# Redesigning a minibinder against a DinB-like protein

The target is a DinB-like domain-containing protein from an unclassified Paenibacillus.

Target sequence: MNDISTVLDEFESASKWARSLDVAGHAWNRPIAEGKATIAGIVSHLLNWDRYLIIYTIPSVLKGEDILFPEFNAFNLSAYEYAESGVKQERLLAEFADTRMELCALLRSIGEADLLRAVSVNGASHCPHTGSPYSLLYVMGEFVDHDRHHQKQIELAASARSVSS

Starting binder sequence: SLEKYGLTKPDRVRIKQDFEFLKRFLKRGVPFEKVLSILASLAKSSGEDGEKILEAVKEEGKEYEKSN

Here is the predicted structure of the unmutated complex.
Amino acid sequence: MNDISTVLDEFESASKWARSLDVAGHAWNRPIAEGKATIAGIVSHLLNWDRYLIIYTIPSVLKGEDILFPEFNAFNLSAYEYAESGVKQERLLAEFADTRMELCALLRSIGEADLLRAVSVNGASHCPHTGSPYSLLYVMGEFVDHDRHHQKQIELAASARSVSS
Amino acid sequence: SLEKYGLTKPDRVRIKQDFEFLKRFLKRGVPFEKVLSILASLAKSSGEDGEKILEAVKEEGKEYEKSN
């Protein structure tokens, strides 16, 4: 398990990544693959999960409660709707970058005991893939991996030429 | 109701998202005022649009409390 500062530094790094991102308009709203989200949709759902962590997850953990996440696909539909609403790339990227910094400030204010306390996630005490006991810190490490996955998707999609150009 | 705040489509979609988060917190027993203070912090990152969003969410939440 990575230490607290390593996980939080990596999680925070997505803010700087987003601030440096500049995607051509033809790529921003194009699905990254057939049947998949657009780059805008991916950024929007990262933002929406960060908002959920700030508003719901962290307050619950600090009260000694467990973590309850909504069903992934249903939760993400509203994020895709926001991405399709006409929100500009600059606004969406700034919202994500600022929200990530606020979330990281909040996480860094949490004491080690609360970050490492054993919790359940949707009733499970251990990750079914690794067997590791869940904690808020462990869950944040999963979000880092989720970020890395999507950053690679976005960077690949942003470098692809449009068919019409 | 949302049109009375002069909101664009992105802002209206954001308000729907924020209201759904509010409902989840109320179901869990989080005090309404505490949810609004958290949302106020997030709205500052959206600048002027964020303030409109927060005010609309506050009004919808008050109407929700009256109905429930």

Every structure and outcome here is a computed prediction, not an experimental measurement.

## 1. K16->F

Binder K16, on helix 1, forms a salt bridge with target E81. The K16->F mutant is predicted to bind about as strongly as the start, which remains the working design. The phenylalanine finds no lasting contact, so the bridge appears dispensable.

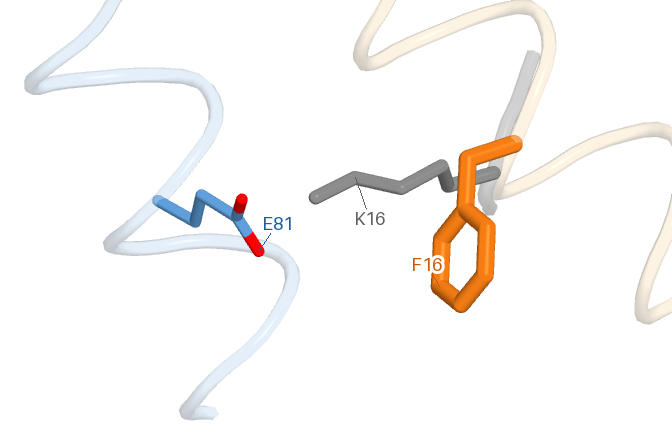
K16->F near target E81, with the old side chain gray, the new one orange and target residues blue. Throughout, dashed lines are the polar contacts of just the one model drawn; a bond that most other predictions lack is treated as absent in the text.

## 2. R14->W and F25->Y

On helix 1, R14 pairs with target E95 and lies against Y82 and the like-charged R51, while binder F25 covers target I55 and Y56. Together, these substitutions give a far looser predicted binder, with no reliable placement. Losing the charge pair may contribute, but the two effects cannot be separated.

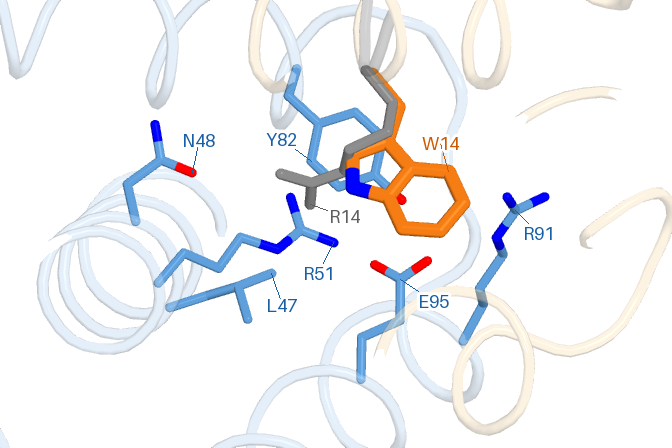
R14->W among target R51, Y82 and E95.

## 3. R14->K and L39->M

Lysine keeps the positive charge opposite target E95, and methionine replaces a helix 2 leucine that grazes target R51 and I55. The mutant is modelled as a compromised binder and does not dock convincingly. Charge alone may not replace arginine's flat guanidinium group, though methionine could also be responsible.

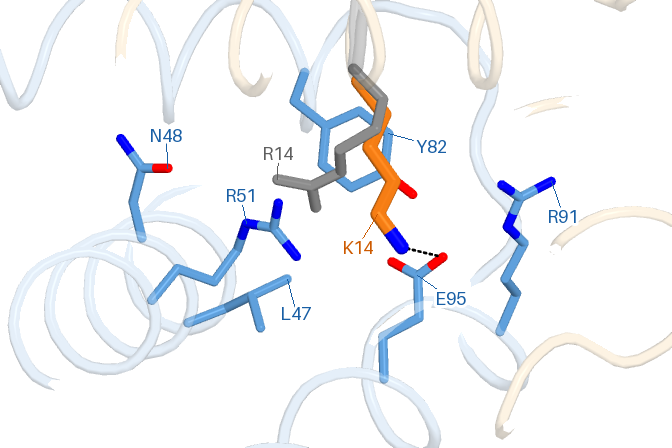
R14->K beside target R51, Y82 and E95.

## 4. R14->I and D18->E

Binder R14 and D18, a turn apart, form salt bridges with target E95 and R51, respectively. This mutant is expected to bind far less strongly than the working design. Its placement is uncertain, but removing one charge and moving the other outward could disturb both pairs.

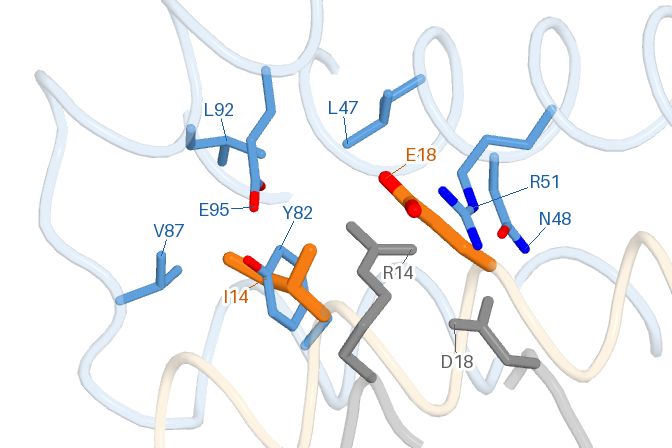
R14->I and D18->E, laid onto the earlier design's pose, near target R51, Y82 and E95.

## 5. S41->Y and S45->R

On helix 2, S41 just reaches target E102 and S45 rests on target D98. The substitutions leave predicted binding about as tight as before and are not kept. Y41 hydrogen-bonds to target E102, and R45 forms a salt bridge with it. The cost of desolvating and ordering these longer side chains may offset their contacts.

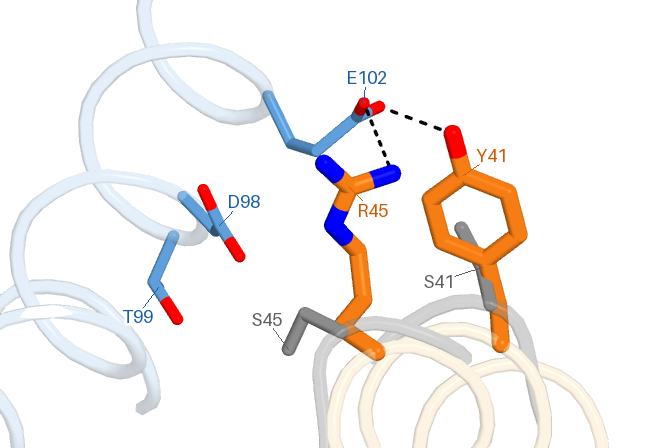
S45->R and S41->Y facing target D98, T99 and E102.

## 6. P10->S and D18->L

P10, early in helix 1, sits against target S85, G86 and V87, while binder D18 pairs with target R51. The mutant comes out as a severely compromised binder in the prediction, without a dependable pose. Leucine may leave R51 short of a polar partner, although the serine's share is unknown.

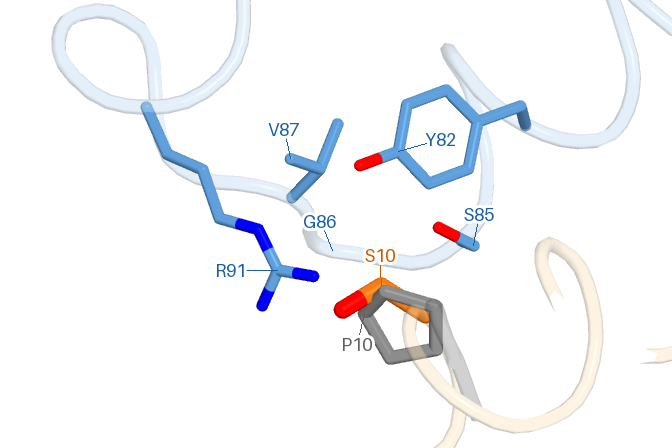
P10->S near target S85, G86 and V87.

## 7. K9->Q, Q17->R, F25->Y and L42->I

Binder K9 touches target S85, and Q17 hydrogen-bonds to the target backbone at S78. Binder F25 and L42 both contact the hydrophobic patch around target I55. The mutant is predicted to bind less strongly than the working design. With four substitutions and no trustworthy pose, the cause stays open.

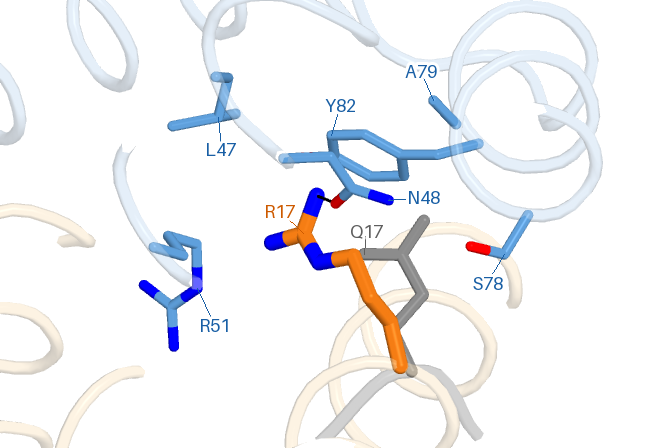
Q17->R beside target S78, A79 and Y82.

## 8. P10->A

Here only the proline against target S85, G86 and V87 changes. The result is a tighter predicted binder, which becomes the working design. Of those neighbours, alanine keeps only V87, so contacts do not explain the gain. It may simply suit the start of this helix better than the rigid ring.

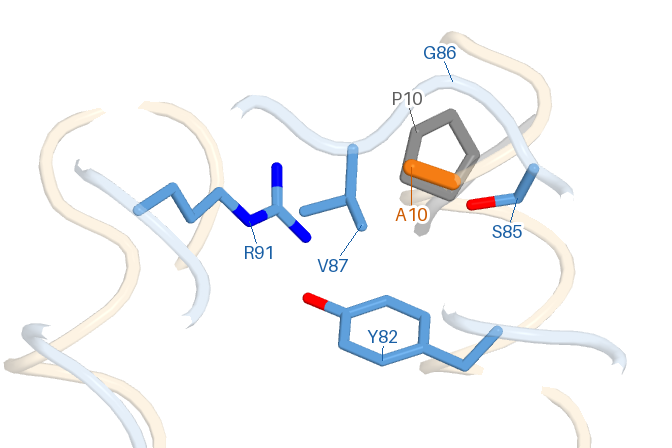
P10->A near target S85, G86 and V87.

## 9. S41->R and S46->L

In the working design, S41 and S46 of helix 2 hydrogen-bond to target E102 and E95, respectively. The mutant is modelled as an improved binder, and both substitutions are kept. R41 forms a salt bridge with target E102, while L46 lies along target R91 and E95, probably using their aliphatic stems as a nonpolar surface. Either could supply the gain.

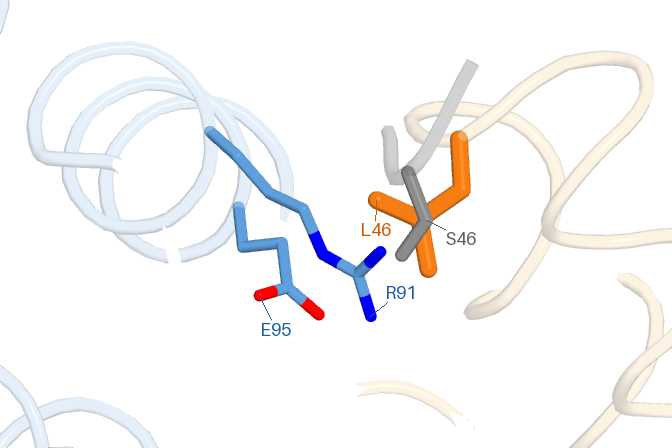
S46->L against target R91 and E95.

## 10. V13->I, D18->S, F21->L and F25->A

These positions line one face of helix 1. V13 touches target E81 and Y82, D18 pairs with target R51, F21 contacts target Y52, I55 and F75, and F25 covers target I55 and Y56. The mutant is expected to bind far more strongly and becomes the working design.

I13 keeps the same neighbours, S18 hydrogen-bonds to target R51, L21 settles against target R51, Y52 and I55, and A25 hardly reaches the surface. Elsewhere, binder R14 gains a hydrogen bond to target N48, and binder A10 and R24 meet target Y82 and Y52, while the K16 salt bridge goes. Removing two bulky rings may let the helix seat better, but no single substitution can be credited.

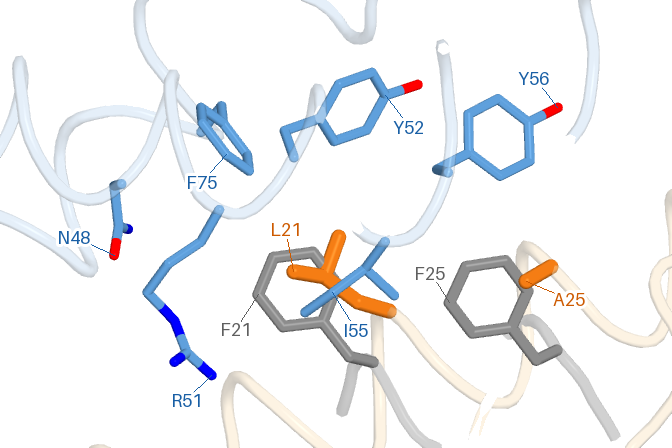
F21->L and F25->A over target R51, Y52, I55 and Y56.

## 11. L42->I and G50->A

Binder L42 rests on target I54, I55 and E102, whereas G50, in helix 3, has no stable target contact. The pair yields a looser predicted binder. I42 keeps target E102 and reaches R51 but loses both isoleucines, suggesting that a beta-branched shape fits this patch poorly. Replacing the glycine might also strain the backbone.

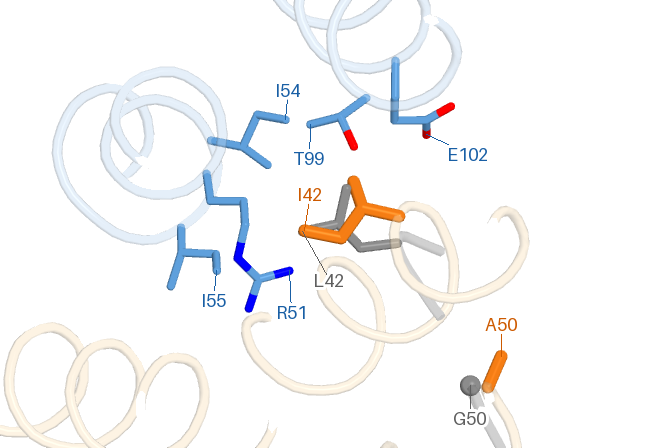
L42->I and G50->A with target R51, I54, I55 and E102.

## 12. Q17->I and I53->M

Binder Q17 hydrogen-bonds to both the backbone and side chain of target S78, and I53, on helix 3, brushes target R91. In the prediction, this mutant is a compromised binder. I17 still touches S78 but cannot make those bonds, and M53 remains marginal. The missing amide is the likelier cause, though it is not tested alone.

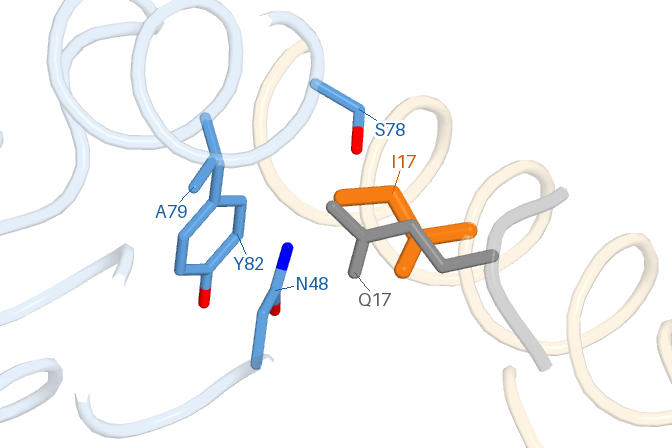
Q17->I beside target S78, A79 and Y82.

## 13. I38->Y

I38, on helix 2, leans against target I54 and I55. The tyrosine mutant is predicted to bind far less strongly. Y38 retains both contacts and adds a hydrogen bond to target R51, but binder L39 and L42 lose target I55, and binder S45 loses target D98. The larger ring probably props the helix away from the surface.

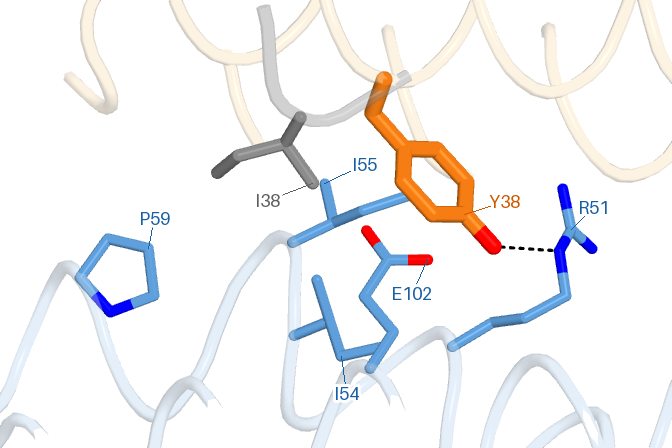
I38->Y near target R51, I54 and I55.

## 14. I13->V and R14->L

Binder I13 contacts target E81 and Y82, while R14 engages target N48, R51, Y82 and E95. The computed result is a far looser binder. V13 keeps its neighbours and adds target S85, but L14 retains only Y82. Loss of the arginine's salt bridge and hydrogen bond is the most plausible reason.

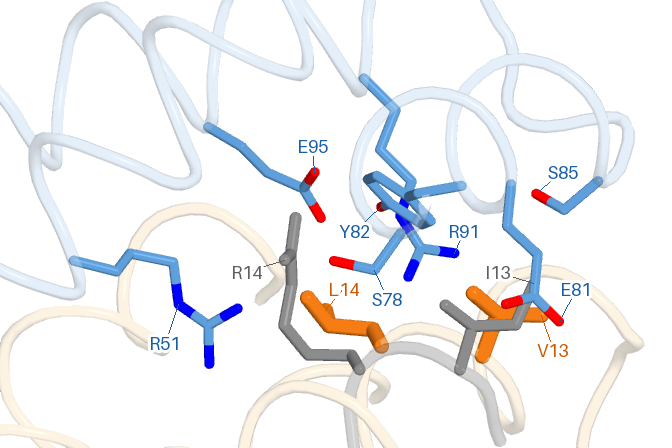
R14->L and I13->V among target R51, E81, Y82 and E95.

## 15. A10->D, L22->A, A25->D and K34->R

Binder A10 sits on target Y82 and V87, A25 skims target I55 and Y56, and K34, on helix 2, grazes target P59. Binder L22 makes no consistent target contact. The mutant is modelled as a badly compromised binder with no clear docking position. Carboxylates beside nonpolar surfaces may be costly, and trimming L22 could weaken the binder's own fold.

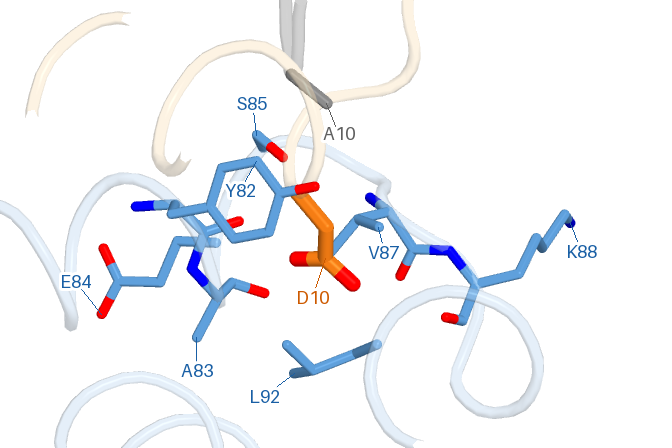
A10->D, laid onto the earlier design's pose, near target Y82 and V87.

## 16. A10->F, R14->V, S18->Y and R28->K

Binder A10, R14 and S18 hold the region around target Y82, E95 and R51. Farther along helix 1, R28 pairs with target E65 and hydrogen-bonds to Y56 and the D66 backbone. The mutant is expected to bind far less strongly, and no credible pose emerges. Crowding by the new rings and loss of the arginine networks could both contribute.

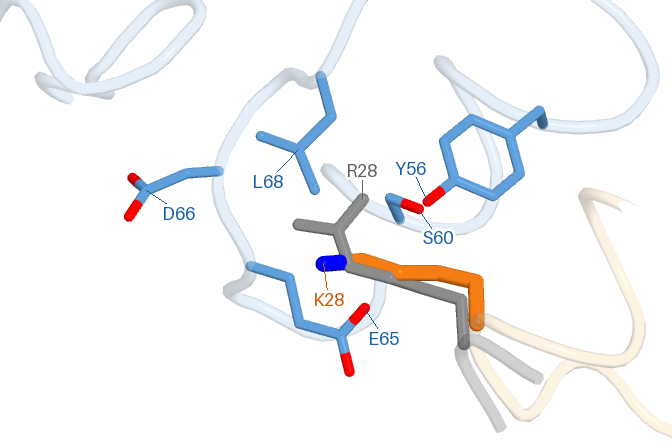
R28->K among target Y56, S60, E65 and D66.

## 17. I15->V and K16->E

Neither I15 nor K16, on helix 1, now makes a steady contact with the target. Their replacement gives a tighter predicted binder, which is carried forward. The new residues make no lasting target contact either, and binder I38 loses target I55, so the contacts do not explain the improvement. An indirect effect on helix packing or overall charge is possible.

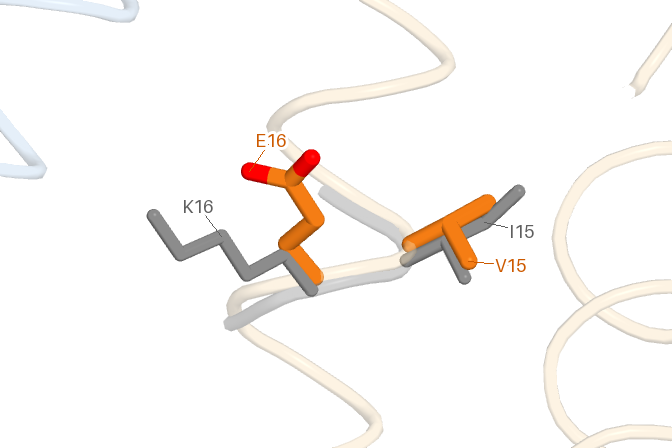
K16->E and I15->V, with no target residue close enough to draw.

## 18. R14->N and R24->K

Binder R14 still engages target N48, R51, Y82 and E95, and R24 lies across target Y52 and Y56. The mutant is modelled as a compromised binder and is set aside. K24 preserves both tyrosine contacts, whereas N14 manages only a hydrogen bond to target E95. The short, neutral asparagine is therefore the likelier cause.

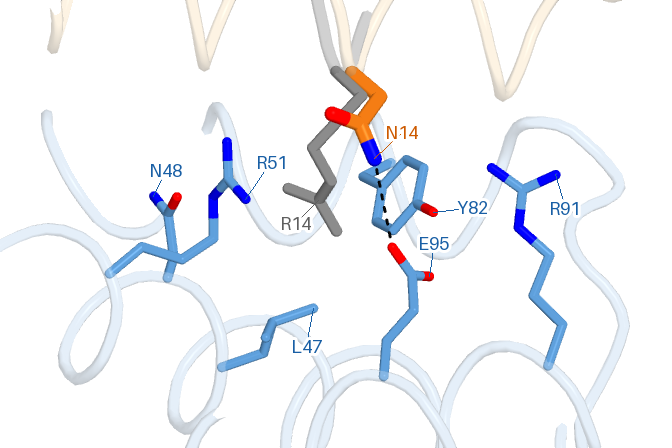
R14->N beside target N48, R51, Y82 and E95.

## What the target wants from a binder

The best design overall is mutant 17, predicted to bind far more strongly than the start through a confidently modelled interface. It carries P10->A, V13->I, I15->V, K16->E, D18->S, F21->L, F25->A, S41->R and S46->L.

Final binder sequence: SLEKYGLTKADRIRVEQSFELLKRALKRGVPFEKVLSILARLAKSLGEDGEKILEAVKEEGKEYEKSN

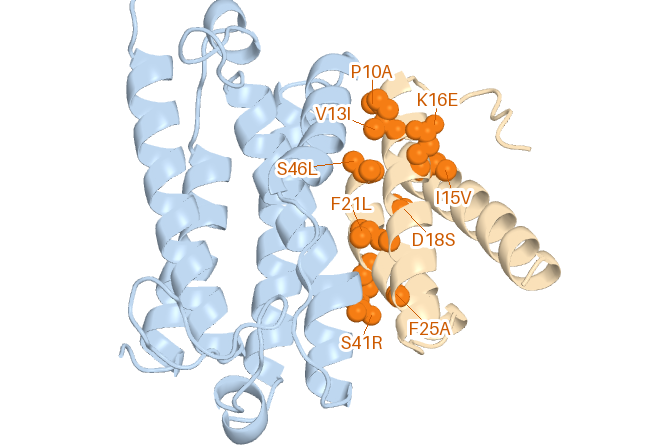
The final complex, with the target pale blue, the binder pale orange and side chains that differ from the start as orange spheres.

The predictions favor polar anchors along binder helix 1: arginine at 14 for target E95, N48 and Y82, glutamine at 17 for target S78, and arginine at 28 for target Y56 and the E65 loop. Every mutant lacking R14 fares worse, although each carries other substitutions too. Around these anchors, the favored set is nonaromatic, with alanine at 10 and 25, isoleucine at 13, serine at 18 facing target R51, and leucine at 21 over target Y52 and I55.

On helix 2, the predictions favor isoleucine at 38 and leucine at 42 near the target's I55 patch, plus arginine at 41 opposite target E102 together with leucine at 46 over target R91 and E95. Binder D11 and D49 also pair with target R91, but neither is varied.

The models argue against a bulky ring at 38 and against replacing R14. Less certainly, they disfavor beta-branching at 42, nonpolar residues at 17 or 18, and acids at 10 and 25. An added contact seems to help only if the rest of the helix stays seated.